Researcher: How does the starting antibody Fv sit on its target, a TusA family sulfurtransferase from Endobacter medicaginis?

Target: MQRMDPLLDLTAERCPMTFVRVRLALDSLPAPATLHVRLRDPQAVGNVTRSATALGCTVSAAAPRDDGDAVLTIRKPISSRQTG

Starting design: VH: EVKLHQSGAELVNPGASVKISCKAPGYNVAELLLEWVKQRPGHGLEWIGEIYPLYNVINYNEKFKDKATFTADTSSNTAYMQLSSLTSDDSAVYYCAKQAFKYWGQGTTVTVSS VL: DIELTQSPSSMYASLGERVTITCKASQDIMKLLNWFQQKPGKSPKTLIYHTSKLKDGVPSRFSGSGSGQDYSLIISSLEFEDMGIYYCLQLFDLPLTFGGGTKLELK

Predicted structure:
Amino acid sequence: MQRMDPLLDLTAERCPMTFVRVRLALDSLPAPATLHVRLRDPQAVGNVTRSATALGCTVSAAAPRDDGDAVLTIRKPISSRQTG
Amino acid sequence: EVKLHQSGAELVNPGASVKISCKAPGYNVAELLLEWVKQRPGHGLEWIGEIYPLYNVINYNEKFKDKATFTADTSSNTAYMQLSSLTSDDSAVYYCAKQAFKYWGQGTTVTVSS
Amino acid sequence: DIELTQSPSSMYASLGERVTITCKASQDIMKLLNWFQQKPGKSPKTLIYHTSKLKDGVPSRFSGSGSGQDYSLIISSLEFEDMGIYYCLQLFDLPLTFGGGTKLELK
């Protein structure tokens, strides 16, 4: 692995708990940061993408999975750790 | 400016199908989670479902799973919603949206004639 | 399905009034709630996302608050251009669901 960015494996989780776990992981990271999230449930892919976007993060396409799992790359912006 | 552009109004016969397009200039449609919404007078707004083409993810509202079909064409950079077996209940304005509904298309009016 | 109940369903208000519109969810939605304005013949316009984050270009007289099941949209000083229908939307769980709307009319 060329990077030390954390990977959160949520393939055993389903909506809405997947978002709860992503939120906790993002809160524990400094800003800026990158979090990779592995998901199996198609509803969770939609939920995590929408929820992370609503939090002000950027969700970008990671490489598609051979096994059908999705890996989302969530980028926490510089200002996210400072709430007004 | 970030806008979604939808295809124009449709007047269609009962029992037919219609295909509504949604474009996001400046974005690769395959990398977007796109939402589809129905609005009828007196019935408010209803979420039809969503498509995330890169991950081959499609989530339908159960109410619409036999009515709507989502596709995306990467060569034309266009997302589509097809509505089948049209009835008067399908007469509505249909919207696409992106980025957790921060941006909405202008809407496509579908009128099913009697 | 998560049900959103908006109150009031319609209201009249005067220019300069403080207007409050509420949205109550049938369960905790963890602040994943958007507010939209829709004027006749137009598409919805997003005002607020994630309960309280003002979308760029939306006047600062709009604000949102809430947590758990209870959310509010506030217009601090009503202007004529604020007439229309206001909707909430929960983004917490599928199917995504909208509130029934609040029609805001000039008194």

Modeller: All structures and outcomes here are computational predictions, with no experimental measurements behind them. Antibody residues are marked HC (heavy chain) or LC (light chain), and unmarked residues are the target's. Numbering runs sequentially along each chain.

The Fv straddles the target helix running from Pro42 to Leu55, where Arg50 forms salt bridges with HC Glu35 and HC Glu50. On one side, HC CDR2 reaches the strand carrying Ala61. On the other, LC loops meet Pro16, Phe19 and Val20.

Researcher: The first trial puts aspartate in place of HC Glu31, which grazes Ala61. Does the binder stick better?

Modeller: No, predicted binding stays roughly where it was. The shorter acid makes no lasting contact, so that light touch probably contributes little.

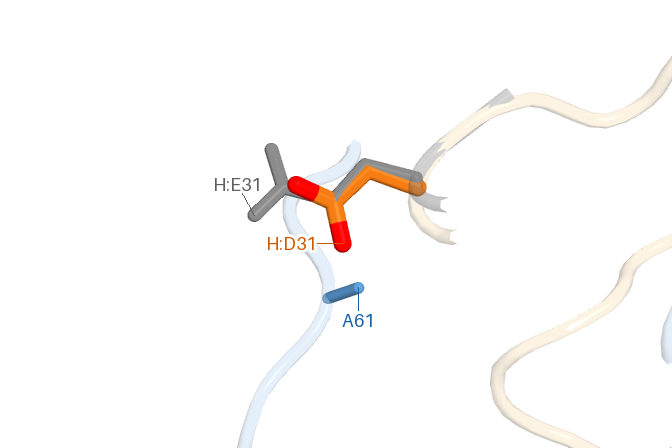
Aspartate in place of HC Glu31 beside Ala61, with the old side chain gray, the new one orange and target residues blue. Each close-up shows one of several predicted models, with close polar atoms joined by dashes; the text goes by what most predictions agree on, which may be fewer bonds.

Researcher: HC Tyr52, in CDR2, rests against Val45 and Thr49. How does aspartate there rank against the starting design?

Modeller: Far below it in predicted binding, with no reliable pose. A small charged group is probably a poor substitute for a ring covering these largely nonpolar surfaces.

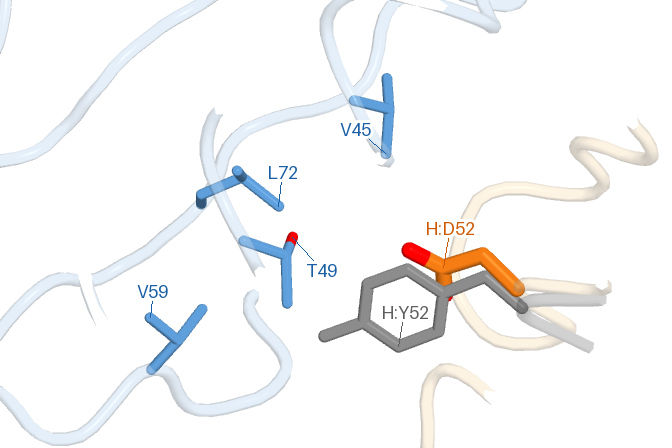
Aspartate in place of HC Tyr52, laid onto the earlier pose, with Val45, Thr49, Val59 and Leu72.

Researcher: LC Ser52, in CDR2, has no stable contact with the target. Is binding worse or better with aspartate?

Modeller: Neither, by prediction. The aspartate also finds no partner, and its charge presumably stays in solvent.

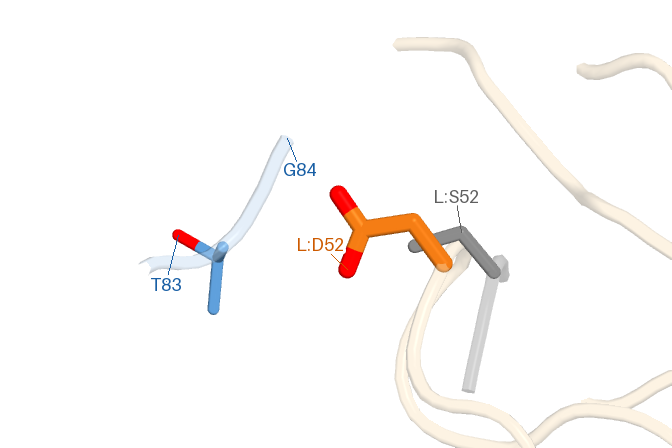
Aspartate in place of LC Ser52, with Thr83 and Gly84.

Researcher: What is the expected effect of asparagine in place of HC Glu50, which pairs with Arg50?

Modeller: It is expected to diminish binding greatly, and the complex has no dependable pose. Asparagine is shorter and neutral, so it cannot form the salt bridge, which likely helps anchor the helix.

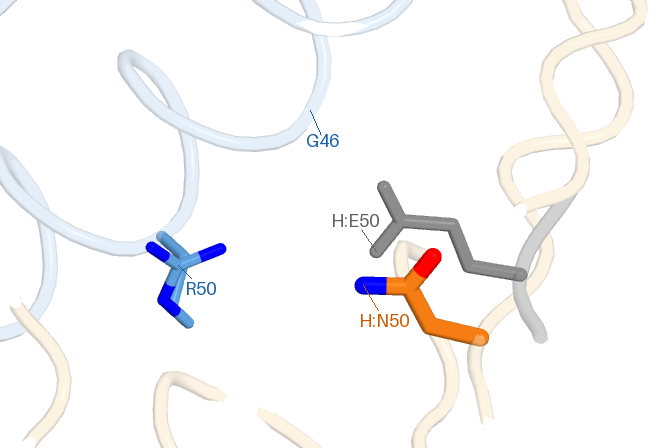
Asparagine in place of HC Glu50, with Gly46 and Arg50.

Researcher: LC Leu94, in CDR3, lies against Gln43. Does serine there improve binding?

Modeller: Yes, it is predicted to, and this becomes the best design so far. Serine gives up Gln43 and only brushes Arg50, so contacts don't explain the gain. A small polar group may suit these polar neighbours better than leucine.

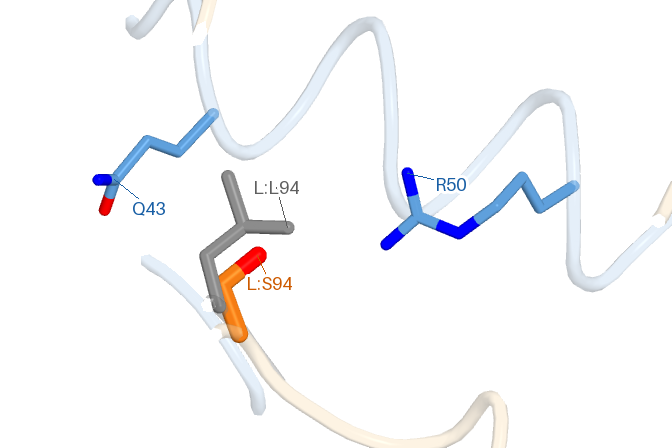
Serine in place of LC Leu94, with Gln43 and Arg50.

Researcher: With LC Ser94 kept, how does valine rank in place of HC Tyr52, which still covers Val45 and Thr49?

Modeller: Far below the best design so far in modelled binding. Valine just reaches Val45, and HC Tyr55 loses its own contact with that residue. Being nonpolar seems insufficient here without the ring's size.

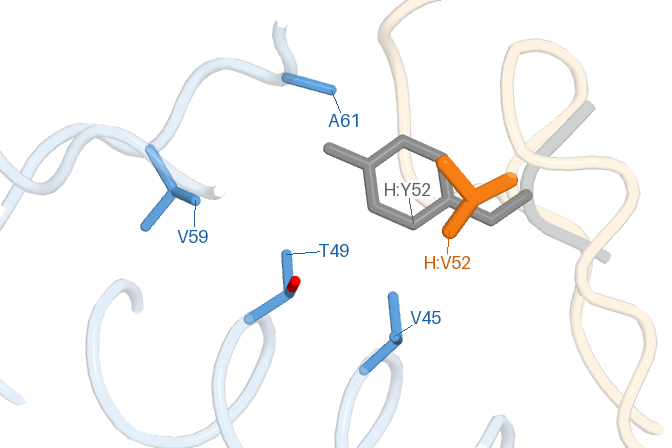
Valine in place of HC Tyr52, with Val45, Thr49, Val59 and Ala61.

Researcher: HC Ala100, in CDR3, nestles against Arg50, Thr53 and Ala54. Is binding worse or better with proline?

Modeller: Much worse, as computed. Proline keeps Arg50 and Thr53 but loses Ala54. That seems a small loss for such a drop; proline may also strain the loop, since it restricts the backbone and removes an amide hydrogen.

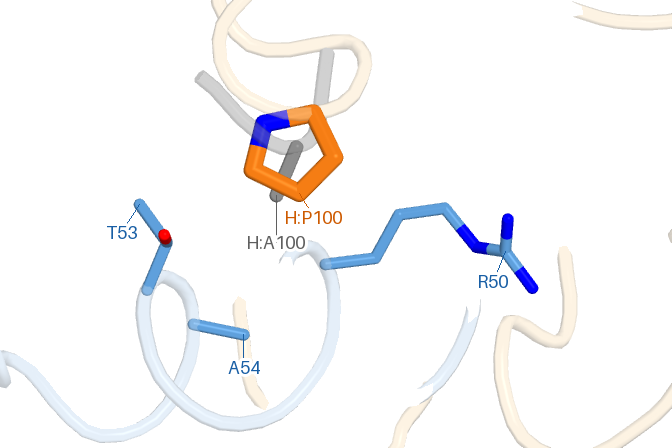
Proline in place of HC Ala100, with Arg50, Thr53 and Ala54.

Researcher: What is expected from aspartate in place of HC Tyr52, over Val45 and Thr49, now that LC Ser94 is present?

Modeller: Greatly diminished binding again, with no trustworthy pose. The serine apparently cannot compensate for losing the ring.

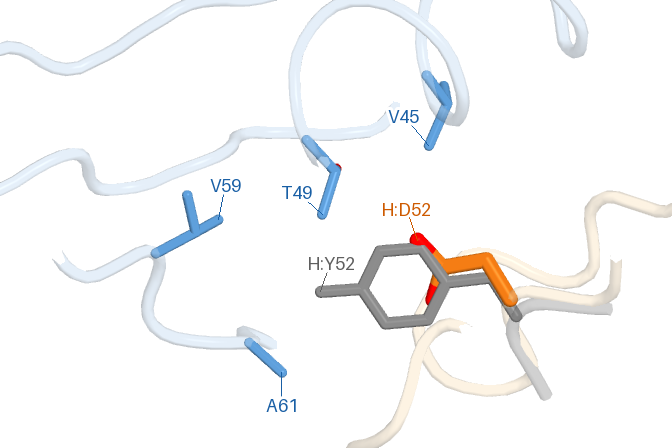
Aspartate in place of HC Tyr52, laid onto the earlier pose, with Val45, Thr49, Val59 and Ala61.

Researcher: Does glutamate in place of LC Ser52, which still holds no contact, make the binder stick better?

Modeller: No, predicted binding is about the same. Even the longer acid engages nothing, suggesting this position lies outside the working interface.

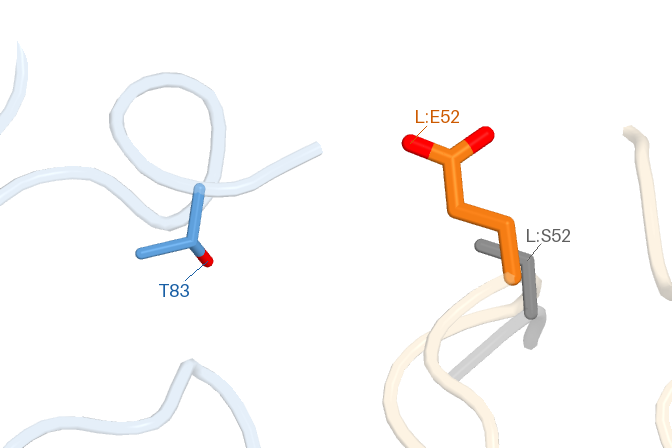
Glutamate in place of LC Ser52, with Thr83.

Researcher: HC Phe101, in CDR3, lightly touches Arg50. How does tryptophan there rank?

Modeller: Below the best design so far in predicted binding. Its touch on Arg50 is equally faint, so contacts offer no explanation. The larger ring might crowd neighbouring antibody residues.

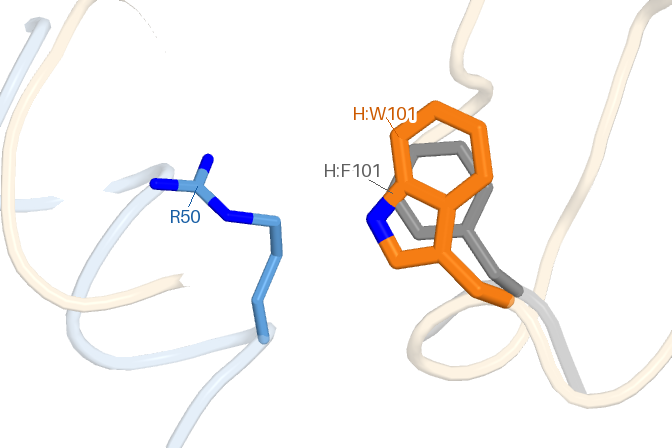
Tryptophan in place of HC Phe101, with Arg50.

Researcher: LC His50, in CDR2, leans on Ala54 and Leu55. Is binding worse or better with tyrosine?

Modeller: Better, by prediction, so the swap joins LC Ser94 in the best design so far. Tyrosine keeps both contacts and adds a hydrogen bond to Arg23, plausibly linking the two target helices through its ring and hydroxyl. Elsewhere, HC Tyr55 gains contact with Pro64, and LC Met30 with Val20.

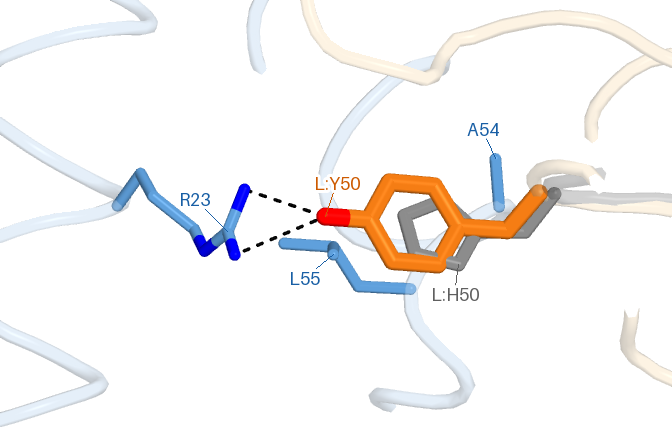
Tyrosine in place of LC His50, with Arg23, Ala54 and Leu55.

Researcher: What is the expected effect of glutamate in place of HC Gln99, which skims Thr53 from CDR3?

Modeller: Essentially no effect on binding is expected. Glutamate has a similar shape and skims Thr53 too, gaining no salt bridge to the target.

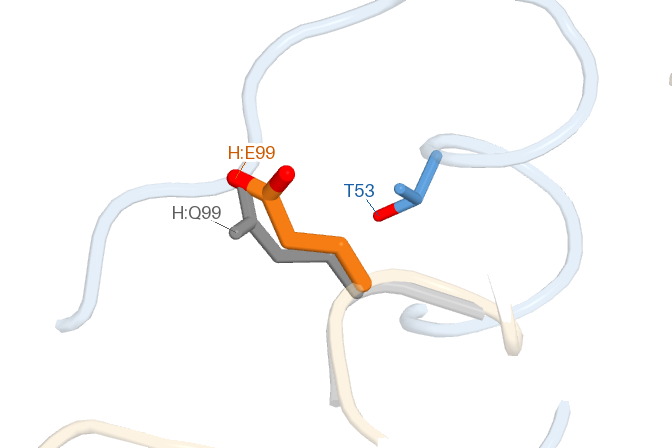
Glutamate in place of HC Gln99, with Thr53.

Researcher: Does glutamate in place of HC Tyr52, against Val45 and Thr49, improve binding?

Modeller: No, it makes predicted binding far worse. The Fv adopts a different pose, where the glutamate meets Phe19 and forms a salt bridge with Arg23. A new salt bridge means little if the original fit is lost. As with aspartate and valine, the missing ring is the likely cause.

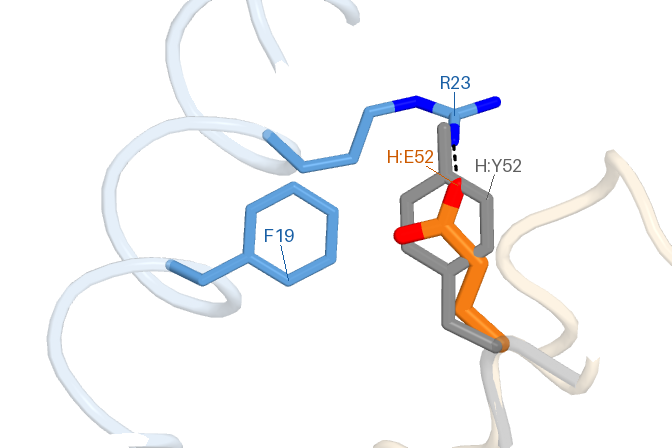
Glutamate in place of HC Tyr52, with the old binder laid onto the new pose beside Phe19 and Arg23.

Researcher: LC Tyr50 hydrogen-bonds to Arg23 and covers Ala54 and Leu55. How does tryptophan there rank?

Modeller: Below the best design so far in computed binding. It lies against Phe19, Arg23, Ala54 and Leu55 but loses the hydrogen bond. Histidine lacks that bond too, so it probably matters more than extra bulk.

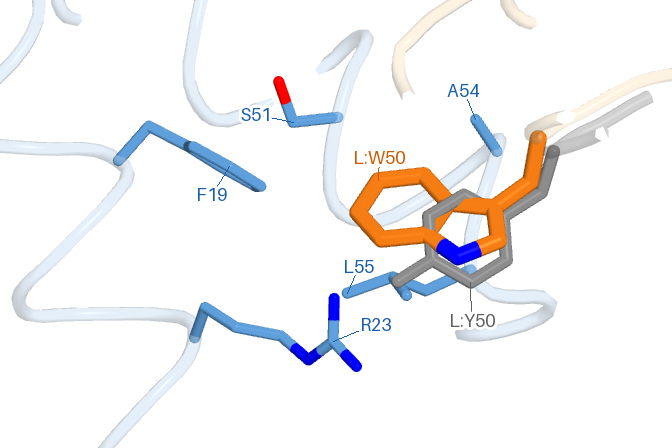
Tryptophan in place of LC Tyr50, with Phe19, Arg23, Ser51, Ala54 and Leu55.

Researcher: HC Tyr55, in CDR2, contacts Val45, Ala61, Pro64, Ala70 and Leu72, and hydrogen-bonds to the backbone of Ala62 and Val71. Is binding worse or better with isoleucine?

Modeller: Better, as modelled, and the swap is kept. Isoleucine touches only Ala61, while HC Tyr52 leaves Val45 and Thr49, and HC Leu54 leaves Pro64. However, HC Asn59 now rests against Pro42, and LC Asp93 gains a hydrogen bond to Asn47. These contacts don't clearly explain the gain; the smaller residue may let the Fv settle more comfortably along the helix.

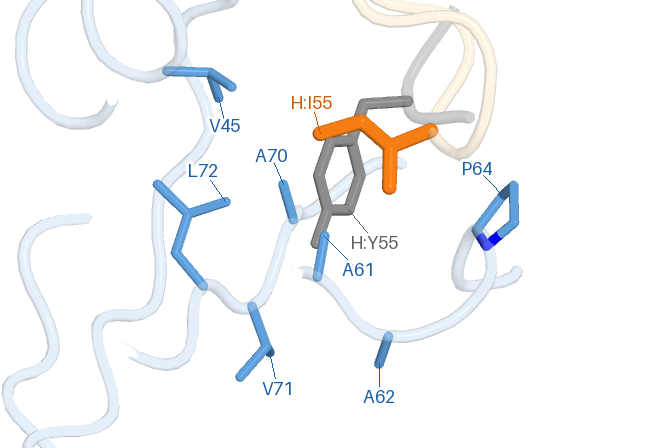
Isoleucine in place of HC Tyr55, with Val45, Ala61, Ala62, Pro64, Ala70, Val71 and Leu72.

Researcher: Which design is best overall?

Modeller: The one combining LC Ser94, LC Tyr50 and HC Ile55. Its predicted binding is far better than the starting design's, and its interface is modelled with confidence.

Final design: VH: EVKLHQSGAELVNPGASVKISCKAPGYNVAELLLEWVKQRPGHGLEWIGEIYPLINVINYNEKFKDKATFTADTSSNTAYMQLSSLTSDDSAVYYCAKQAFKYWGQGTTVTVSS VL: DIELTQSPSSMYASLGERVTITCKASQDIMKLLNWFQQKPGKSPKTLIYYTSKLKDGVPSRFSGSGSGQDYSLIISSLEFEDMGIYYCLQLFDSPLTFGGGTKLELK

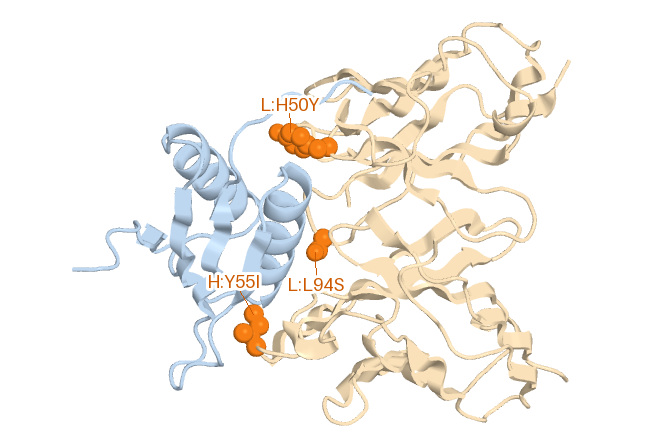
The whole final complex, with the target pale blue, the binder pale orange and side chains that differ from the start as orange spheres.

Researcher: What does this target want from a binder?

Modeller: The predictions favor an acid at HC position 50 to pair with Arg50, and alanine at HC 100 against the same helix. HC Leu33 and LC Leu96 also flank Arg50, while LC Met30, Leu32 and Phe92 cover Phe19, though no trial probes these.

They favor tyrosine at LC 50, spanning Ala54, Leu55 and Arg23, and small, polar serine at LC 94. Near Ala61, isoleucine is preferred at HC 55 despite touching less. At HC 52, tyrosine outranks every replacement tried, although those comparisons precede its shift to Ala61 in the final design.

They disfavor acids or valine at HC 52, asparagine at HC 50, proline at HC 100, and tryptophan at HC 101 or LC 50. The acidic swaps at the margins, at HC 31, HC 99 and LC 52, bring no predicted benefit.